Scientist: The target is a bacterial histidine kinase, possibly just one domain of it, and the binder is a nanobody.

Target sequence: MLAELSMHIMDIVQNSISAGASFVRVKIEQKESTNTLTIEVEDNGKGMTEEEIKKVQDPFYTTKSYKKVGLGIPLFKQTAEHCDGSFEILSTPGKGTLIRATFKSSHIDLPPMGNLRDTILTLIVGKPEVDFLFEIYKDGVSFILDTREVKKELQDVPINHPEVIKFLEEYIDTNLKAMEVVS

Starting nanobody: EVQLLESGGGEVQPGGSLRLSCAASGFRLIYAAMSWYRQAPGKQREWVSTISPLGKTNYAESVKGRFTISRDNAKNTLYLQMSSLRAEDTAVYYCAKSFFWAGSGDIPEEDVNYWGQGTLVTVKP

Structure prediction before any mutation:
């Protein structure tokens, strides 16, 4: 089990990038009324067949010829099920993949989120050519960062320019902290 | 807690000018997409103007050239300078904070996190 949910998110998004995705959506939704935390990662990568979906969920699958898939999916599934939640993969070859994990928010073994800001920034710095949509919801309050909107305003300035990253750091920090006040 | 407090509304003659202010607390205004909306009697609330986190401004066609959105980050205050006012500008004006980066212009009302209480602008007939 990874120490933080953001480590799981990073692992799953890396799979999307390895699958050739040009667009990745990450949704984190906490609903106190239903005691649920939902994390989705959706991409427009190469997708998977029904056989591949079964294999990537098997923790022993990566010990053979598929080592580049890694253990991100089996570990994320294990964490969700351990926390009395659920795990699904919806995927279509040529269309992309959606991974959805749910967790009981009050579960004693639920890992902390970790540094979500740093996870978002690491993805943007490492893959500036990929478009990311980060959607974070907590009990009716939203924070949405769509890097396509940021790129439109930046025009010829790359999104991973050091000064842009410095601004995004404060932008993300401020908005995530504002959401914590709702809890 | 996030709070938005508008001021500066009042009565003005046609062709006149007003400056609306929106004092923000609970967040740094520079790190948000901020907007003005207005609601005329019996009408739906409509978008007026937005300033993005990097300072790009956009305006509804009906106010372009007459209204200017700006901010003072040191005072954490958003402004709307209104000039050449017309009777159809009569409305309650609202300050709004959006939950996304508004790089391309208008923002649907449903994409607003927080609203102010509004300030009334009346342009005399």
């Amino acid at each position: 089990m990874l120490a933080e949910l953001s480590m799981h998110i990073m692992d799953i998004v890396q799979n999307s990038i390895s699958a050739g995705a040009s667009f990745v959506r990450v949704k984190i939704e906490q609903k106190e009324s239903t005691n649920t935390l939902t994390i989705e990662v959706e991409d427009n990568g190469k997708g998977m067949t029904e056989e591949e979906i079964k294999k990537v969920q098997d923790p022993f699958y990566t010990t053979k010829s598929y080592k580049k898939v890694g253990l991100g999916i089996p570990l994320f599934k294990q964490t969700a099920e351990h926390c009395d939640g659920s795990f699904e993969i919806l995927s279509t070859p040529g269309k992309g993949t959606l991974i959805r994990a749910t967790f009981k928010s009050s579960h004693i073994d639920l890992p902390p989120m970790g540094n979500l800001r740093d996870t978002i920034l690491t993805l943007i710095v490492g893959k500036p050519e990929v478009d990311f949509l980060f959607e974070i919801y907590k009990d009716g309050v939203s924070f949405i960062l769509d890097t396509r909107e940021v790129k439109k305003e930046l025009q010829d300035v790359p999104i991973n320019h050091p000064e842009v990253i410095k601004f995004l750091e404060e932008y993300i920090d401020t908005n995530l902290k504002a959401m914590e006040v709702v809890s | 807690e996030v709070q938005l407090l508008e001021s500066g509304g009042g009565e003005v003659q046609p062709g006149g000018s007003l400056r609306l202010s929106c004092a923000a607390s609970g967040f740094r205004l520079i790190y948000a997409a901020m907007s003005w909306y207005r609601q005329a009697p019996g009408k739906q609330r409509e978008w007026v103007s937005t300033i993005s986190p990097l300072g790009k401004t956009n305006y509804a066609e009906s106010v372009k050239g007459r209204f200017t959105i700006s901010r003072d980050n040191a005072k954490n205050t958003l402004y709307l300078q209104m000039s050449s006012l017309r009777a159809e500008d009569t409305a309650v004006y609202y300050c709004a904070k959006s939950f996304f980066w508004a790089g391309s212009g208008d923002i649907p009302e449903e994409d607003v996190n927080y609203w102010g209480q509004g300030t009334l602008v009346t342009v005399k007939p």

Where do they meet?

Colleague: At a site combining target helices, which carry Glu153, Phe167 and Tyr171, with a strand bearing Ser142 and Ile144. Numbering is sequential along each chain, with no antibody scheme. All structures and outcomes here come from comparing computed models, not from measurement. Each design is built on the best so far, the template, and judged against it.

Scientist: In the nanobody's CDR2, Leu54 rests against the target's Glu153, Leu154 and Phe167. What does Leu54→Trp do?

Colleague: It is predicted to weaken binding greatly, so leucine stays. The nanobody can no longer be placed reliably, perhaps because the indole is too bulky for this spot.

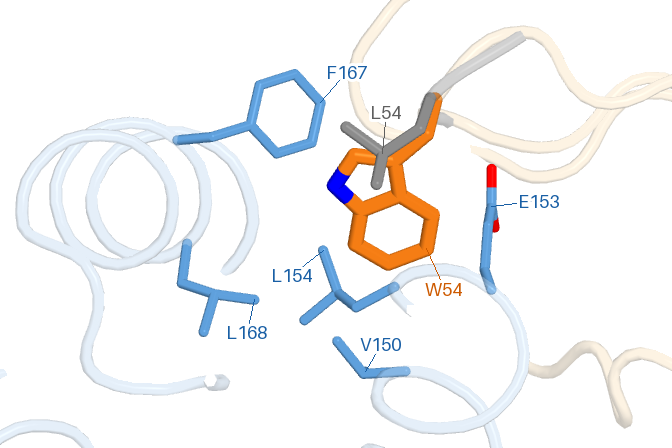
Leu54→Trp overlaid on the template's pose near target Glu153, Leu154 and Phe167, with the old side chain gray, the new one orange and target residues blue. The close-ups each come from a single predicted structure, whose polar contacts are dashed; some don't hold up in repeat predictions, and the text doesn't count them.

Scientist: What about Arg28→Asp with Phe100→Ser? Arg28 in CDR1 grazes target Thr174, and Phe100 in CDR3 lies against Ile144.

Colleague: That design is a far better predicted binder and becomes the template. Asp28 makes no lasting contact, and Ser100 only brushes target Ile144 and Tyr171. These contacts don't explain the gain, and neither substitution can be credited alone.

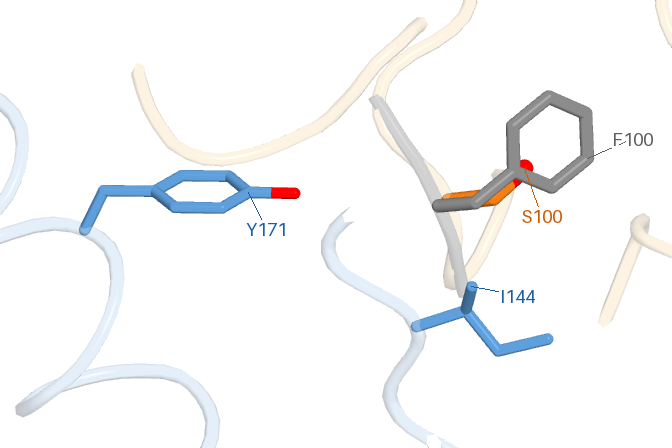
Phe100→Ser beside target Ile144 and Tyr171.

Scientist: Trp101 in CDR3 touches target Glu149, Val150, Glu153, Phe167, Leu168 and Tyr171, and hydrogen-bonds to Glu153. How does Trp101→Leu fare?

Colleague: The modelled interaction gets much weaker, and tryptophan is kept. No dependable binding arrangement emerges. Leucine probably fills too little of this largely hydrophobic pocket, and its side chain cannot donate a hydrogen bond.

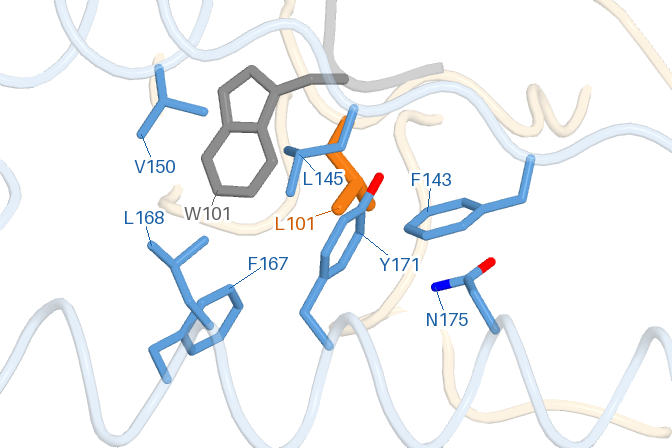
Trp101→Leu overlaid on the template's pose, among target Val150, Phe167, Leu168 and Tyr171.

Scientist: Take Ile30→Arg with Phe99→Arg. Ile30 in CDR1 meets target Phe167. Phe99 in CDR3 lies along Ser142 and Ile144, its backbone hydrogen-bonded to that of Ile144.

Colleague: The pair is predicted to strengthen binding, and both carry forward. Arg30 only skims Phe167, while Arg99 keeps the strand contacts and adds a hydrogen bond to Ser142. Elsewhere, hydrogen bonds appear from binder Lys97 to target Asn175, from Trp101's backbone to target Tyr171, and from binder Asn113 to Ser142's backbone. Arginine may suit the strand by combining a long stem for packing with a polar tip, though its share isn't isolated.

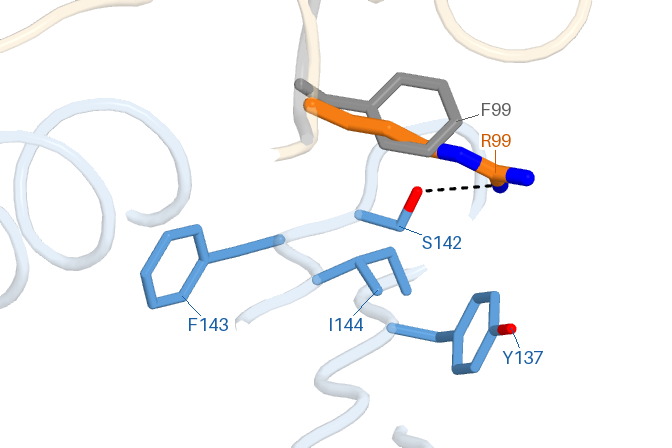
Phe99→Arg with target Tyr137, Ser142, Phe143 and Ile144.

Scientist: And Tyr31→Glu with Arg99→Trp? Arg99 holds the strand as described. Tyr31 in CDR1 leans on target Phe167, Glu170 and Tyr171, with a backbone hydrogen bond to Asn175.

Colleague: This scores far below the template, which stands. Glu31 keeps the backbone bond but trades those packing partners for Thr174. Trp99 holds Ile144 but loses Ser142, and those hydrogen bonds from Lys97, Trp101 and Asn113 disappear, although Trp101 gains packing against Glu153. A carboxylate plausibly sits poorly near aromatic rings and Glu170, but either substitution could be responsible.

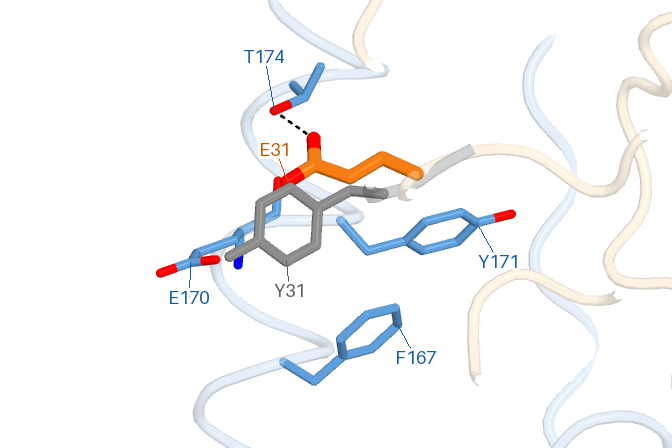
Tyr31→Glu near target Phe167, Glu170, Tyr171 and Thr174.

Scientist: Asn113 in CDR3 hydrogen-bonds to the backbone of target Ser142. What happens with Asn113→Tyr?

Colleague: The design is predicted to bind more weakly, so asparagine remains. Tyr113 instead contacts target Gly140 and Val141 and bonds to their backbones. Trp101 gains packing against Glu153 but loses its backbone bond to Tyr171. The larger side chain may nudge the loop out of position.

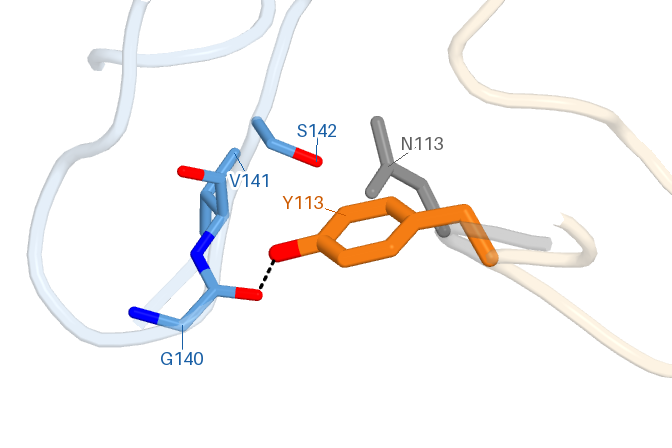
Asn113→Tyr alongside target Gly140, Val141 and Ser142.

Scientist: Suppose Arg99→Pro, on target Ser142 and Ile144, comes with Trp101→Phe, in the pocket between the helices.

Colleague: That makes a poorer predicted binder, and neither is kept. Pro99 retains the strand packing and backbone bond but not the hydrogen bond to Ser142. Phe101 stays in the pocket without reaching Leu168 or bonding to Glu153, and binder Lys97 lets go of Asn175. The smaller ring may fit less fully, though the two effects aren't separated.

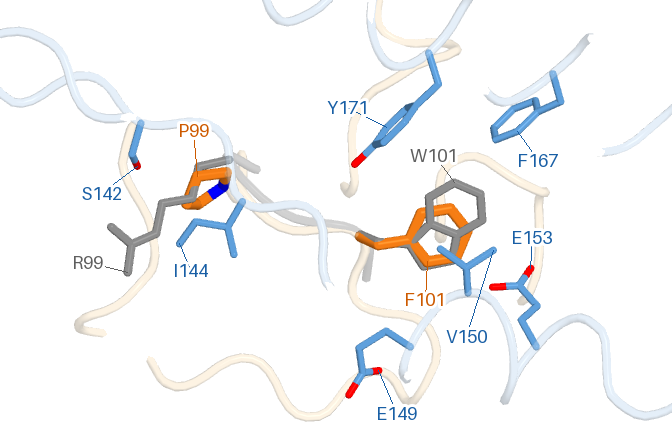
Trp101→Phe and Arg99→Pro with target Ser142, Ile144, Glu153, Phe167 and Tyr171.

Scientist: Tyr31 and CDR2's Pro53 both press on target Phe167 and Tyr171. What comes of Tyr31→Met with Pro53→Phe?

Colleague: Predicted binding weakens sharply, leaving the template unchanged. The complex is too uncertain for contacts to be read. A phenyl ring in place of compact proline might crowd the target's rings, but methionine could contribute too.

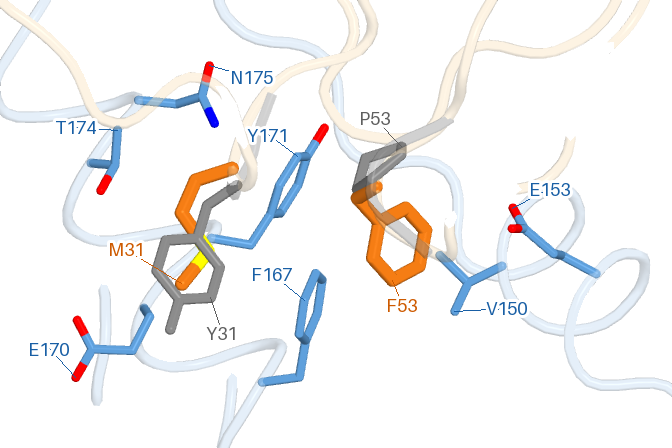
Tyr31→Met and Pro53→Phe overlaid on the template's pose, near target Phe167, Glu170 and Tyr171.

Scientist: Ser98 in CDR3 has only a glancing contact with target Asn175. How about Ser98→Leu?

Colleague: It is predicted to bind more tightly and becomes the template. Leu98 still hardly reaches Asn175, but Trp101 gains packing against Glu153. The benefit may be indirect, with leucine helping to shape the loop.

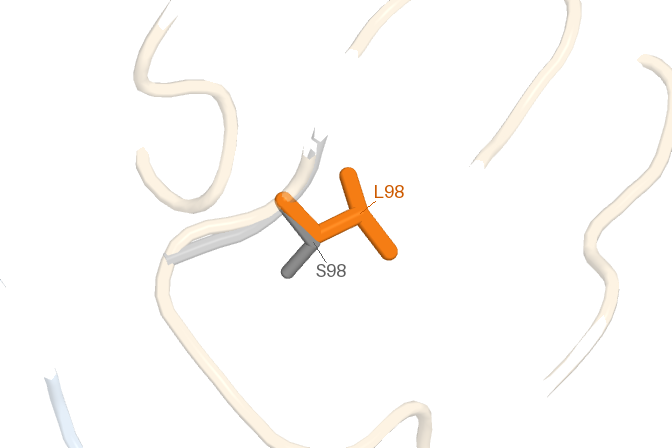
Ser98→Leu, with no target residue close enough to be drawn.

Scientist: In CDR2, Pro53 sits on target Phe167 and Tyr171, and Lys56 lies against Glu153. What do Pro53→Leu and Lys56→Ala do together?

Colleague: The modelled interaction gets weaker, so both are dropped. Leu53 touches the same rings, but Ala56 scarcely reaches Glu153, and Trp101 loses its packing there. Less cover for Glu153, the loss of proline's rigidity, or both could account for it.

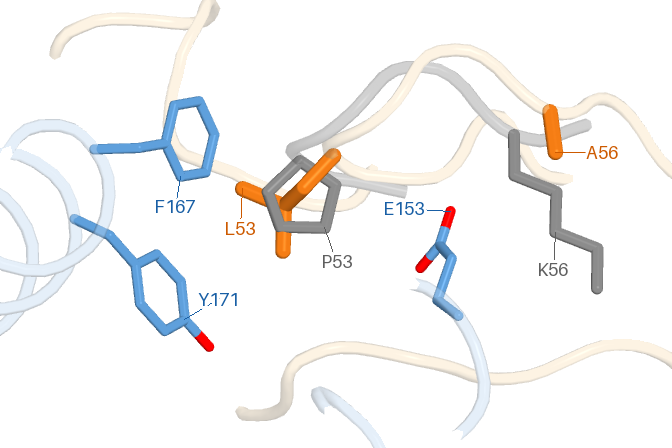
Pro53→Leu and Lys56→Ala with target Glu153, Phe167 and Tyr171.

Scientist: Tyr31 covers target Phe167, Glu170 and Tyr171. What about Tyr31→Val alone?

Colleague: It scores about level with the template, which keeps tyrosine. Val31 touches the same residues plus Thr174. Binder Asp28 gains a backbone hydrogen bond to Thr174, and Arg30 a salt bridge with Glu170. An aromatic ring seems dispensable here, perhaps because the neighbours compensate.

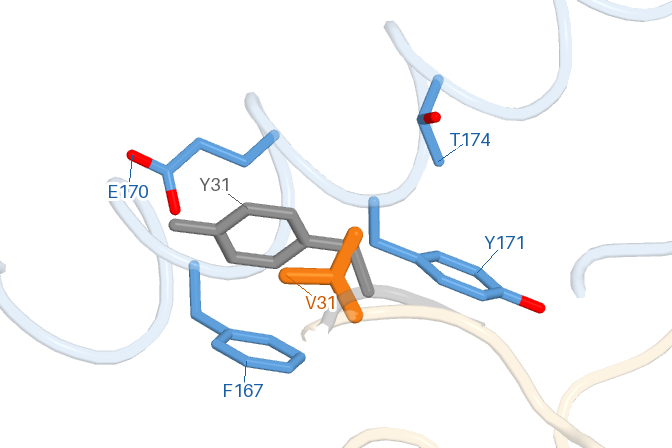
Tyr31→Val beside target Phe167, Glu170, Tyr171 and Thr174.

Scientist: And Pro53→Val by itself, where proline meets target Phe167 and Tyr171?

Colleague: That is predicted to weaken binding, so proline stays. Valine reaches both rings, yet binder Lys56 loses its packing against Glu153, Ser100 its packing against Ile144, and Trp101 its backbone bond to Tyr171. Proline's constrained shape probably helps seat the surrounding interface.

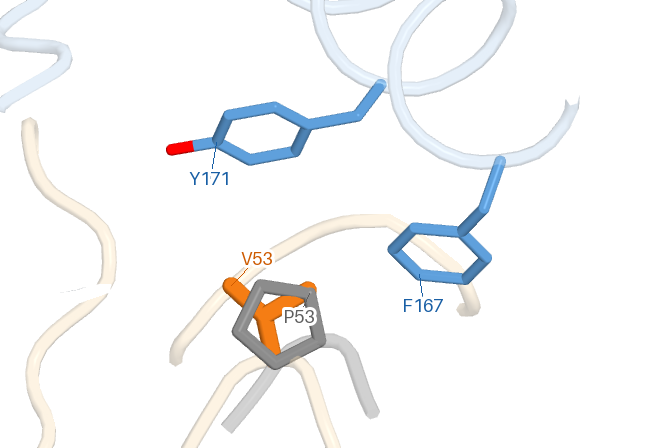
Pro53→Val next to target Phe167 and Tyr171.

Scientist: Consider Lys56→Arg with Arg99→Pro. Lys56 touches target Glu153, and Arg99 contacts and bonds to Ser142 and Ile144.

Colleague: Predicted binding is essentially unchanged, and the template stands. Arg56 adds a backbone hydrogen bond to Glu153, and binder Tyr31 picks up Thr174. Pro99 keeps only the packing against Ser142 and the backbone bond to Ile144. Arginine at 99 thus looks replaceable, hinting that Trp101→Phe was the costly half of the earlier pair, although Arg56 could be masking a loss.

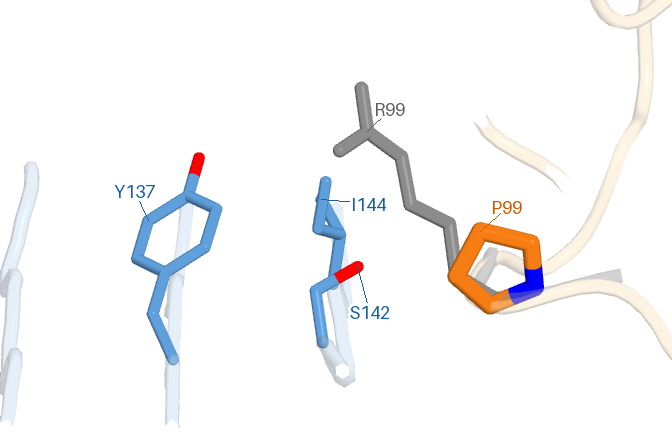
Arg99→Pro near target Tyr137, Ser142 and Ile144.

Scientist: Arg30 just brushes target Phe167, as CDR3's Gly103 does Glu149. What follows from Arg30→Phe with Gly103→Ser?

Colleague: The modelled interaction is about as strong as before, and neither is adopted. Phe30 settles against Phe167, and Ser103 hydrogen-bonds to Glu149's backbone and side chain. These added contacts may merely offset the costs of displacing water and rearranging the loops.

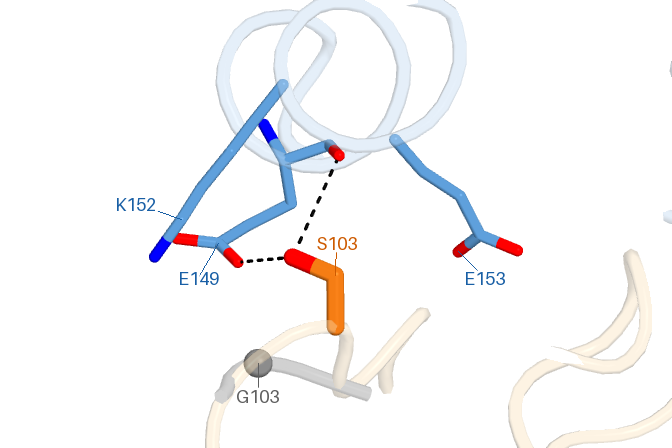
Gly103→Ser with target Glu149, Lys152 and Glu153.

Scientist: How does Pro53→Val fare alongside Arg99→Lys? Proline rests on target Phe167 and Tyr171, arginine on Ser142 and Ile144.

Colleague: The design scores below the template and is set aside. Val53 keeps both ring contacts, while Lys99 retains only the Ser142 packing and the backbone bond to Ile144. Binder Lys56 and Trp101 lose their packing against Glu153. Pro53→Val was unfavorable alone, so it may be enough to explain this.

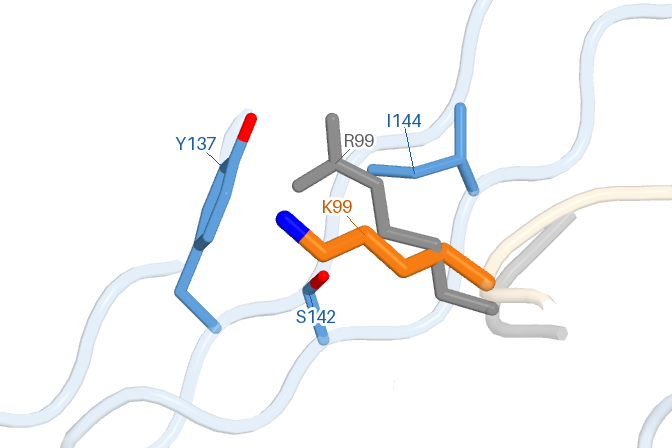
Arg99→Lys beside target Tyr137, Ser142 and Ile144.

Scientist: Which design ranks highest overall?

Colleague: The one carrying Arg28→Asp, Ile30→Arg, Ser98→Leu, Phe99→Arg and Phe100→Ser. It is predicted to bind far more tightly than the starting nanobody, with a confidently modelled interface.

Its sequence: EVQLLESGGGEVQPGGSLRLSCAASGFDLRYAAMSWYRQAPGKQREWVSTISPLGKTNYAESVKGRFTISRDNAKNTLYLQMSSLRAEDTAVYYCAKLRSWAGSGDIPEEDVNYWGQGTLVTVKP

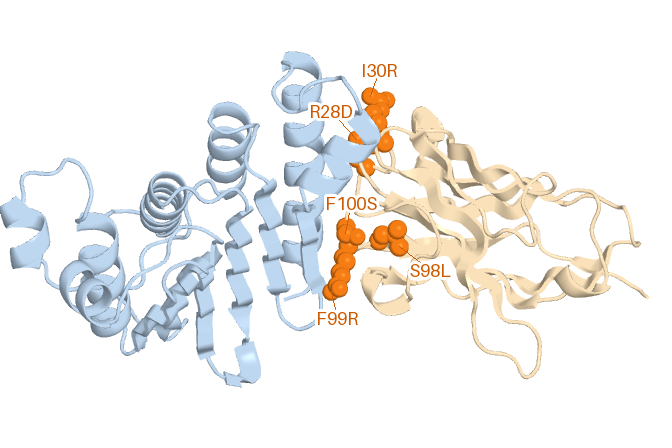
The whole final complex, with the target pale blue, the binder pale orange and side chains that differ from the start as orange spheres.

Scientist: So what does this target want from a binder?

Colleague: On the helices, the predictions favor tryptophan at binder position 101, filling the hydrophobic pocket and bonding to target Glu153. They favor rigid Pro53 against target Phe167 and Tyr171, with a modestly sized Leu54 beside it, while binder Ser52 and Lys56 also engage Glu153. Position 31 accepts tyrosine or valine over the aromatic patch.

Along the strand, position 99 keeps its backbone bond to target Ile144 with every side chain tried, and arginine adds a bond to Ser142. Asparagine is preferred to tyrosine at 113, and leucine to serine at 98. Small, polar Ser100 is favored together with Asp28.

The predictions argue against shrinking Trp101, replacing Pro53, putting tryptophan at 54, or combining Glu31 with Trp99. Extra contacts alone are no assurance of a better predicted binder.